Target, bacterial dihydrofolate reductase: MNNKREKKIVAIWAEDDRHLIGVKGSLPWHLPKELNHFKEMTMGQALLMGRVTFDGMNRRVLPGRDTLILTHDPQFKAEGVSIVHSVPEALSWYRQQDKSLFIVGGASIYKAFESYYDKIIKTSVHGQFEGDTYFPLRDFSSFQEISQAFFEKDENNSHDFTVTVLEKKE

Starting nanobody binder, numbered sequentially rather than by an antibody scheme: EVQLVESGGGVVQPGGSLRLSCVASRIKGPIKGIAWYRQTPGNQRDWLATIELDGRTNYADSVKGRFTVSRDNAKNTVYLQMNSLRPEDTALYYCRDVLGDYWGQGTLVTVSS

Modelled complex:
């Protein structure tokens, strides 16, 4: 029995102490607990990503979630995904169905939706990694922190991390 | 799949107090962060307070000093103590498992003379 009622546009990402989110199209870390957190947050919902992020996942369509690819390439095709060519087109898709839309990268895609987020789910991996891609937004003053949950490292997870949930203020 | 059940709502006079309970079931391990919200007809749910697994709390400015959230992990229960109640506190009150995004069905609080 699921009491969810209202769909939202959600930014979800993981970053290190310096806001690093990627290296050469991949994550700089391997944290199964964080990957499971991502799965739990997004299961049954929709994901929106850029083509570069999708290619970095070897074009794998994640089970149990609808996948949208935002790309300017009118020739792009892939099985099991929906393709949109602009933010307005993605928003039109969002309005015509009941699932929340999780924006999952890359950096330019997070930026493109900056004025539309209703909710933010940020993972702060406690450490400093080397890489080339950083989360592009810094101003969250229009959001209220709702929750902050700490996850301890263990045998299979080399770093502690904290998940922060923010929701748009009225 | 987590289930949340609120209880303790009712009718109370202005200036009165009430304690709400949120009991979690079908949970694997302890409840993590639980938040309280309230909703009046025609309006969005307003966040009121959150209590984390470790007992840390955070409150909306509108209720700080009047409302207190607490938890009993042995009972998988979170409480909302509401003091100095006002007619504008009349609402349907919900608890929420923030990370899992599970909501209870709500418990009605009416503040009326």
């Amino acid at each position: 029995m699921n009491n969810k009622r209202e769909k939202k546009i959600v930014a979800i990402w993981a970053e290190d102490d310096r806001h690093l989110i990627g290296v050469k199209g991949s994550l700089p870390w391997h944290l199964p607990k964080e990957l499971n957190h991502f799965k739990e947050m997004t299961m049954g919902q929709a994901l929106l990503m850029g083509r570069v992020t999708f290619d970095g996942m070897n074009r794998r369509v994640l089970p149990g979630r609808d996948t949208l690819i935002l790309t300017h390439d009118p020739q792009f095709k892939a099985e099991g995904v929906s393709i949109v060519h602009s933010v307005p087109e993605a928003l039109s898709w969002y309005r015509q169905q009941d699932k929340s839309l999780f924006i999952v990268g890359g950096a330019s895609i997070y930026k493109a939706f900056e004025s539309y987020y209703d909710k933010i789910i940020k993972t702060s991996v406690h450490g400093q990694f080397e890489g080339d891609t950083y989360f592009p937004l810094r101003d969250f003053s229009s959001f209220q922190e709702i929750s902050q949950a700490f996850f301890e490292k263990d045998e299979n997870n080399s770093h502690d991390f904290t998940v922060t949930v923010l929701e748009k203020k009225e | 799949e987590v289930q949340l059940v609120e209880s303790g709502g009712g009718v109370v006079q202005p200036g009165g107090s009430l304690r709400l309970s949120c009991v979690a079931s079908r949970i694997k391990g302890p409840i993590k962060g639980i938040a309280w919200y309230r909703q009046t007809p025609g309006n969005q749910r307003d966040w009121l307070a959150t209590i984390e697994l470790d007992g840390r709390t955070n409150y909306a400015d509108s209720v700080k000093g009047r409302f207190t959230v607490s938890r009993d992990n042995a009972k998988n229960t979170v409480y909302l103590q509401m003091n100095s109640l006002r007619p504008e506190d009349t609402a349907l009150y919900y608890c929420r498992d923030v990370l899992g995004d599970y909501w209870g069905q709500g418990t009605l609080v009416t503040v009326s003379s």

Every structure and binding outcome here comes from computation, not measurement.

## Design 1

Is the N58S/V98E/L99M variant worth synthesizing for tighter binding?

Prediction: No, it probably binds far worse than the starting baseline. In the binder's CDR3, Val98 normally rests against target Ile146 and Val165, and Leu99 against target Met41; CDR2's Asn58 only grazes target Glu145. The variant has no reliable pose. A charge on that hydrophobic patch is a plausible cause, but the mutations are not tested separately.

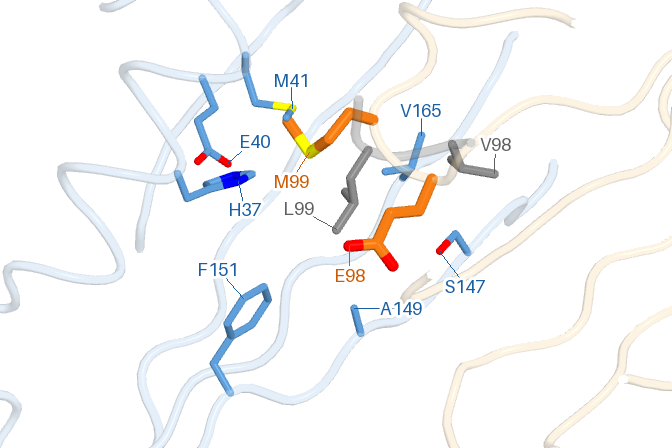
L99M and V98E overlaid on the earlier pose near target Met41 and Val165, with old side chains gray, new ones orange and target residues blue. Each close-up shows one of several predicted models, with close polar atoms joined by dashes; a bond that most other predictions lack is treated as absent in the text.

## Design 2

Does R96D leave binding unchanged?

Prediction: No, binding drops sharply. CDR3's Arg96 forms a salt bridge with target Glu167, despite lying near the positive target Lys119. Aspartate holds no steady contact, and binder Val98 loses target Val165. Reversing the charge probably turns attraction to Glu167 into repulsion.

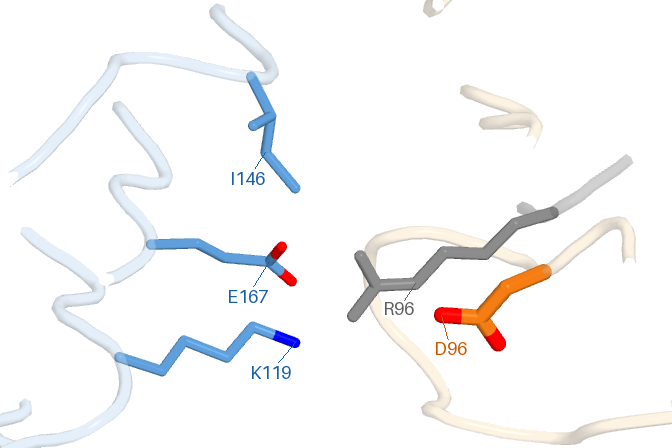
R96D with target Lys119, Ile146 and Glu167.

## Design 3

Would T50K/R96K/G100P hurt the binder's grip?

Prediction: Yes, it would weaken binding greatly. In the baseline, CDR2's Thr50 hydrogen-bonds to the backbone of target Ile146 and nestles against Ile146 and Ser147. Binder Arg96 pairs with target Glu167, while binder Gly100 has no stable contact. No dependable pose emerges. Lysine may crowd position 50 or proline may distort CDR3, but neither is isolated.

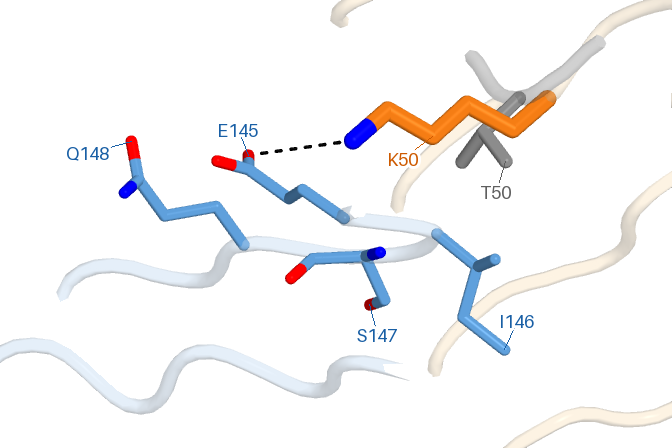
T50K with target Glu145 through Gln148.

## Design 4

Would swapping the baseline for K32T/A35S/L99F improve our hit?

Prediction: No, it is a major setback. CDR1's Lys32 and Ala35 have no steady target contacts in the baseline, and binder Leu99 touches target Met41. The variant cannot be placed with confidence, and the old contacts do not reveal why.

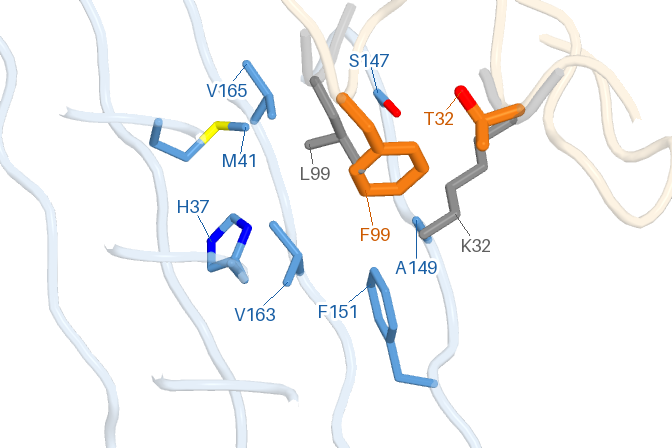
L99F and K32T overlaid on the earlier pose, with target His37, Met41 and Val165.

## Design 5

If tighter binding is the goal, is V98S worth making?

Prediction: No, it probably binds much worse. Binder Val98 lies against target Ile146 and Val165, and with serine there the model finds no convincing pose. A small polar side chain likely covers these hydrophobic strand residues poorly.

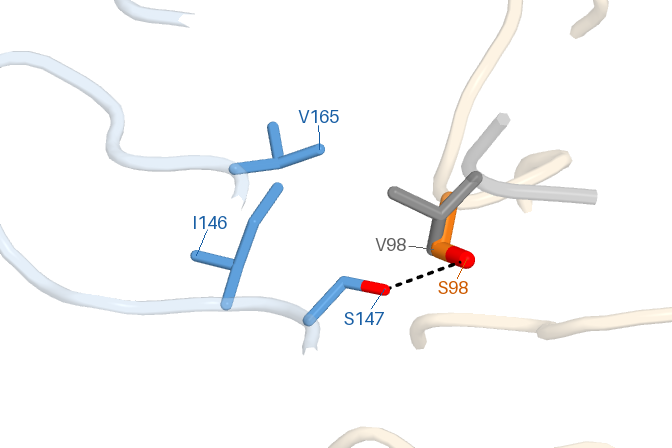
V98S with target Ile146, Ser147 and Val165.

## Design 6

Does binding stay the same with L99F alone?

Prediction: No, binding goes up. Binder Leu99 reaches only target Met41, whereas phenylalanine also touches Val165 and makes a backbone hydrogen bond to Lys119. Binder Asp101 gains a backbone-to-backbone hydrogen bond with target Glu6. The larger ring seems to span the hydrophobic surface between helix and strand, which suggests that Design 4's loss involves its CDR1 mutations. L99F joins the baseline.

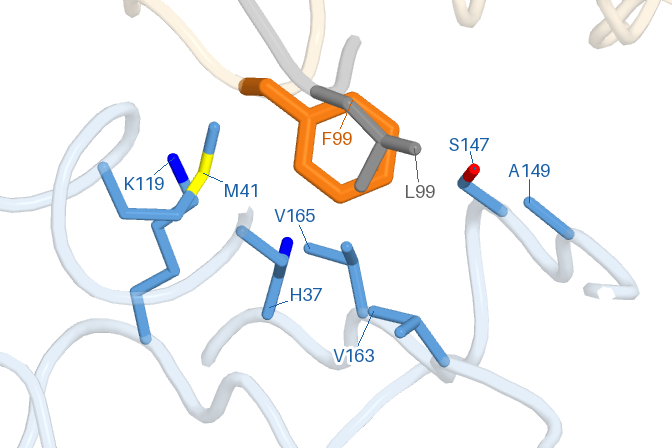
L99F with target Met41, Lys119, Val163 and Val165.

## Design 7

Would L53I loosen the binder's hold?

Prediction: No, binding should hold about steady. Neither leucine nor isoleucine at this CDR2 position keeps contact with the target, so the similar side chains appear interchangeable. The baseline retains Leu53.

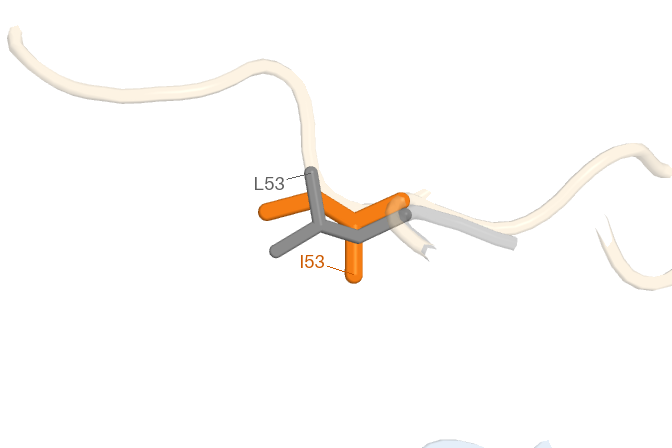
L53I, with no target residue near enough to draw.

## Design 8

Would replacing the baseline with K32S/E52H/Y102Q improve our hit?

Prediction: No, it is a large step back. In the current baseline, binder Lys32 forms a salt bridge with Glu40 on a target helix. CDR2's Glu52 hydrogen-bonds to target Ser147 and the Gln148 backbone, and CDR3's Tyr102 leans on target Arg5. With all of them replaced, no trustworthy pose remains, and any could be responsible.

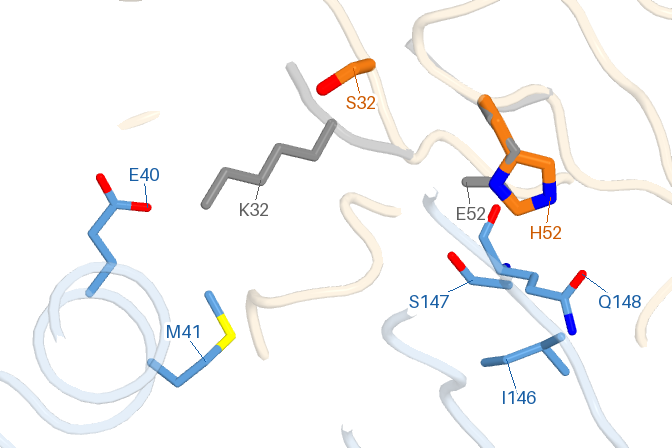
E52H and K32S overlaid on the earlier pose, with target Glu40, Ser147 and Gln148.

## Design 9

Is K32A worth synthesizing for tighter binding?

Prediction: No, it probably binds far worse. Alanine loses binder Lys32's salt bridge to target Glu40 and makes no lasting contact. Binder Phe99 also loses its hydrogen bond to target Lys119, and binder Asp101 and Trp103 lose contacts with target Glu6. The lysine may therefore help seat CDR3 as well.

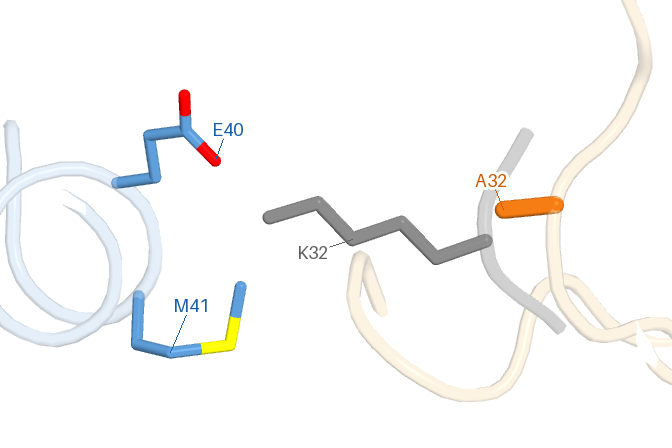
K32A with target Glu40 and Met41.

## Design 10

Does G33A/R56D/G100F leave binding where it is?

Prediction: No, binding rises. Binder Gly100 only brushes target Arg5, but Phe100 settles against target Glu40 and Met41. CDR1's new Ala33 grazes target Ser147, where glycine had no steady contact, and CDR2's Asp56 gives up arginine's faint touch on target Phe150. Binder Trp103 loses a backbone hydrogen bond to target Lys4. The ring's added packing is a plausible explanation, though its contribution is not isolated. All three mutations enter the baseline.

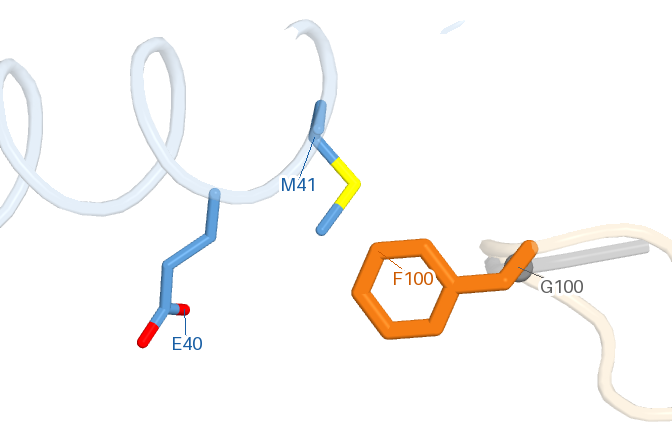
G100F with target Glu40 and Met41.

## Design 11

Would Y102R hurt the binder's grip?

Prediction: Yes, it would weaken binding severely. Binder Tyr102 lies against Arg5 in the target's N-terminal loop. Arginine makes no steady contact, and the binder adopts a different pose. Trading an aromatic ring for a positive charge beside Arg5 probably replaces packing with repulsion.

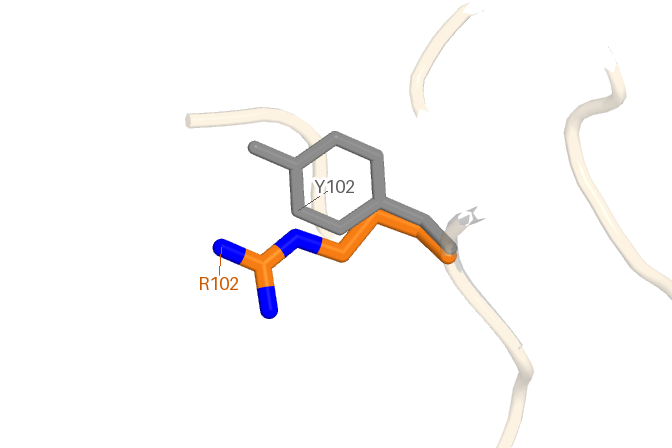
Y102R with the old binder overlaid on the new pose and no target residue near enough to draw.

## Design 12

Would swapping the baseline for N58K give a better hit?

Prediction: Yes, it is an improvement. Binder Asn58 has no stable contact in the baseline. Lysine forms a salt bridge with target Glu145 and lies along Glu145 and Ile146, while binder Phe100 gains a backbone hydrogen bond to target Arg5. A long, positive side chain apparently reaches an acidic partner that asparagine leaves unused. N58K is carried forward.

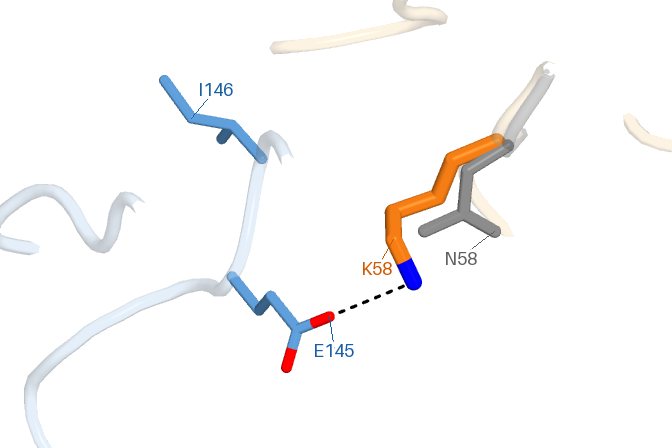
N58K with target Glu145 and Ile146.

## Design 13

Is T50F worth making for a tighter binder?

Prediction: No, it probably binds much worse. Binder Thr50 sits against target Ile146 and hydrogen-bonds to its backbone. With phenylalanine, no credible pose is found. The ring lacks a hydroxyl and is probably too bulky so near the target strand.

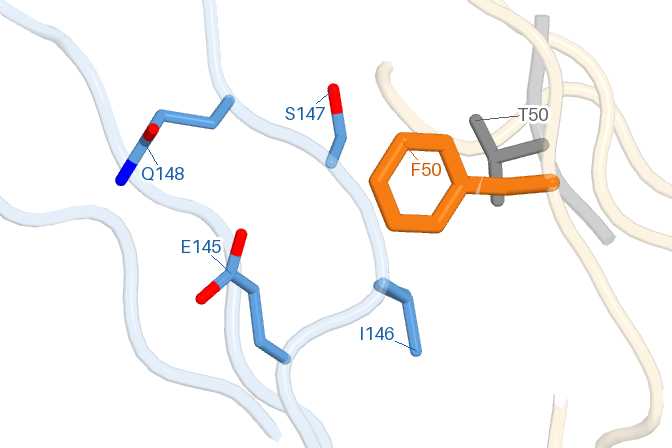
T50F with target Glu145 through Gln148.

## Design 14

Does V98A leave binding unchanged?

Prediction: No, binding goes down. Binder Val98 packs against target Ile146 and Val165 and makes a backbone hydrogen bond to Lys119; alanine merely skims these residues and Ser147. Binder Tyr37, Phe100 and Asp101 lose contacts too, and Asp101 ends up near the like-charged target Glu167. Together with V98S, this suggests that the site needs valine's hydrophobic bulk.

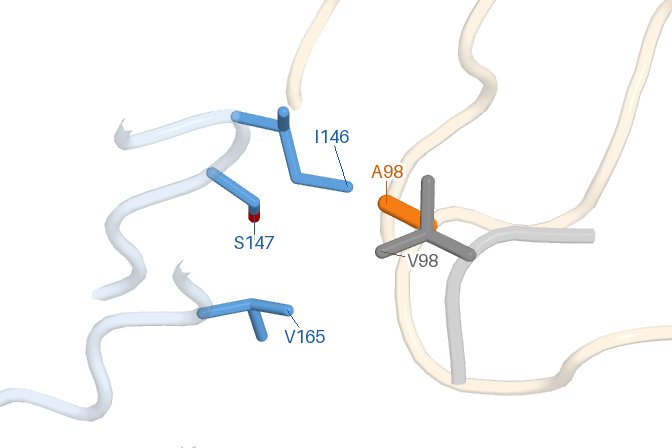
V98A with target Ile146, Ser147 and Val165.

## Design 15

Would F100Y/D101T/Y102R weaken the binder's hold?

Prediction: Yes, it would weaken it greatly. In the baseline, binder Phe100 touches target Arg5 and Met41, and binder Tyr102 touches Arg5. Binder Asp101 forms a salt bridge with target Lys119 and a backbone hydrogen bond with target Glu6. In the variant the pose shifts: Tyr100 and Arg102 have no steady partners, and Thr101 meets target Ile83 instead. Y102R alone already causes a large predicted loss, so the other mutations cannot be judged.

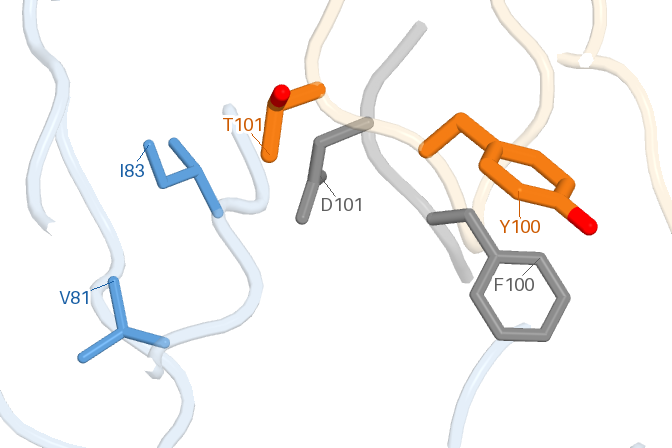
D101T and F100Y near target Val81 and Ile83, with the old binder overlaid on the new pose.

## Design 16

Would trading the baseline for F99L/D101E/Y102F improve our hit?

Prediction: No, it is a setback. Binder Leu99 keeps target Met41 but loses phenylalanine's contacts with Val163 and Val165. Binder Glu101 preserves the salt bridge to target Lys119 but not the backbone bond to Glu6. Binder Phe102 still touches target Arg5 and adds Asn3, while binder Trp103 loses its hydrogen bond to Glu6. Reduced packing at position 99 fits Design 6, though the other mutations may contribute.

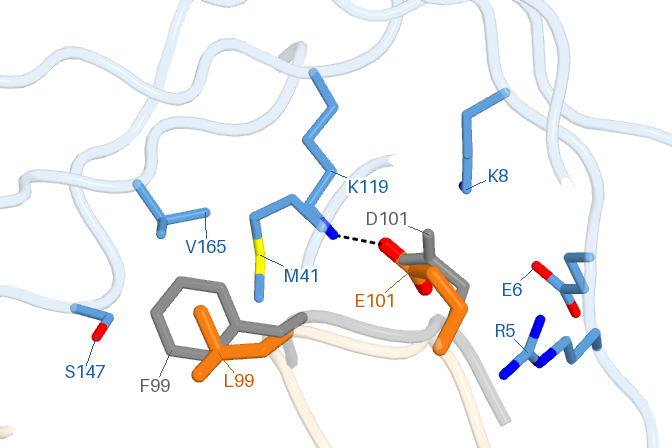
D101E and F99L with target Glu6, Met41, Lys119 and Val165.

## Design 17

Is R96N worth synthesizing for tighter binding?

Prediction: No, it probably binds worse. Asparagine has no steady contact, removing both binder Arg96's salt bridge to target Glu167 and its like-charge proximity to target Lys8 and Lys119. Binder Asp101 gains a salt bridge with Lys8, apparently without making up the loss. As with R96D, the Glu167 pairing seems to outweigh the nearby repulsion.

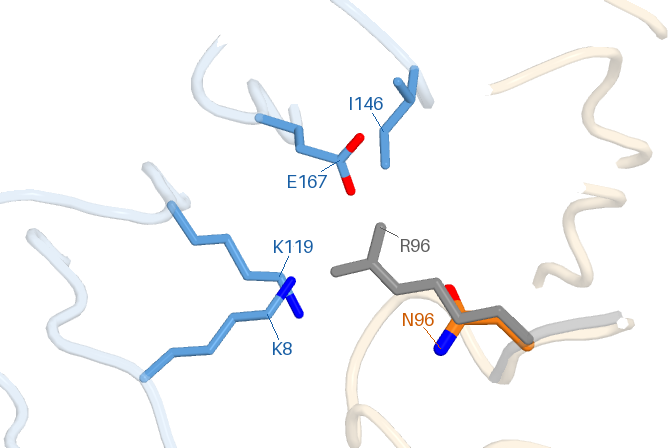
R96N with target Lys8, Lys119 and Glu167.

## Design 18

Does binding stay the same with T50L?

Prediction: No, binding falls steeply. Leucine loses binder Thr50's hydrogen bond to the target Ile146 backbone and only grazes Ile146 and Ser147. In the binder's framework, Tyr37 loses target Glu167 and Trp47 loses target Gln144. Like phenylalanine, leucine is larger than threonine and lacks its hydroxyl, so either size or lost bonding could explain the result.

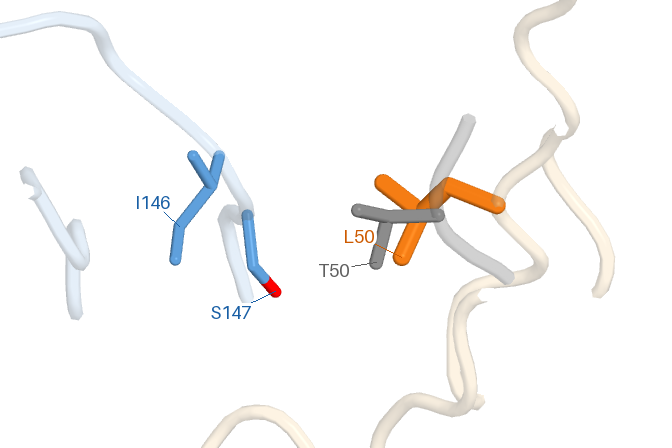
T50L with target Ile146 and Ser147.

## What the target wants

The best design is Design 12, which carries G33A, R56D, N58K, L99F and G100F. It has a confidently modelled interface and is predicted to bind far better than the starting nanobody.

Final sequence: EVQLVESGGGVVQPGGSLRLSCVASRIKGPIKAIAWYRQTPGNQRDWLATIELDGDTKYADSVKGRFTVSRDNAKNTVYLQMNSLRPEDTALYYCRDVFFDYWGQGTLVTVSS

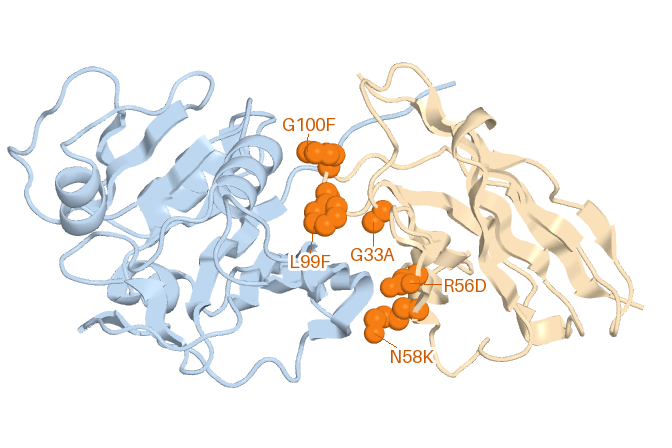
The final complex, with the target pale blue, the binder pale orange and side chains that differ from the start shown as orange spheres.

The predictions favor a hydrophobic CDR3 center: binder Val98 against target Ile146 and Val165, and binder Phe99 across target Met41, Val163 and Val165. Binder Phe100 adds packing on target Met41 and Arg5, although its benefit is seen only in combination.

Around that center, they favor complementary charges: binder Lys32, Lys58 and Arg96 facing target Glu40, Glu145 and Glu167, respectively. Binder Asp101 pairs with target Lys119, and an aromatic side chain at binder position 102 appears to suit target Arg5. Along the target strand, small, hydrogen-bonding binder Thr50 is preferred beside Ile146. Binder Glu52 bonds to target Ser147 and Gln148, but like Asp101 it is never mutated alone.

The predictions argue against bulkier side chains at binder position 50, smaller or polar ones at 98, arginine at 102, and removing the positive charge at 32 or 96.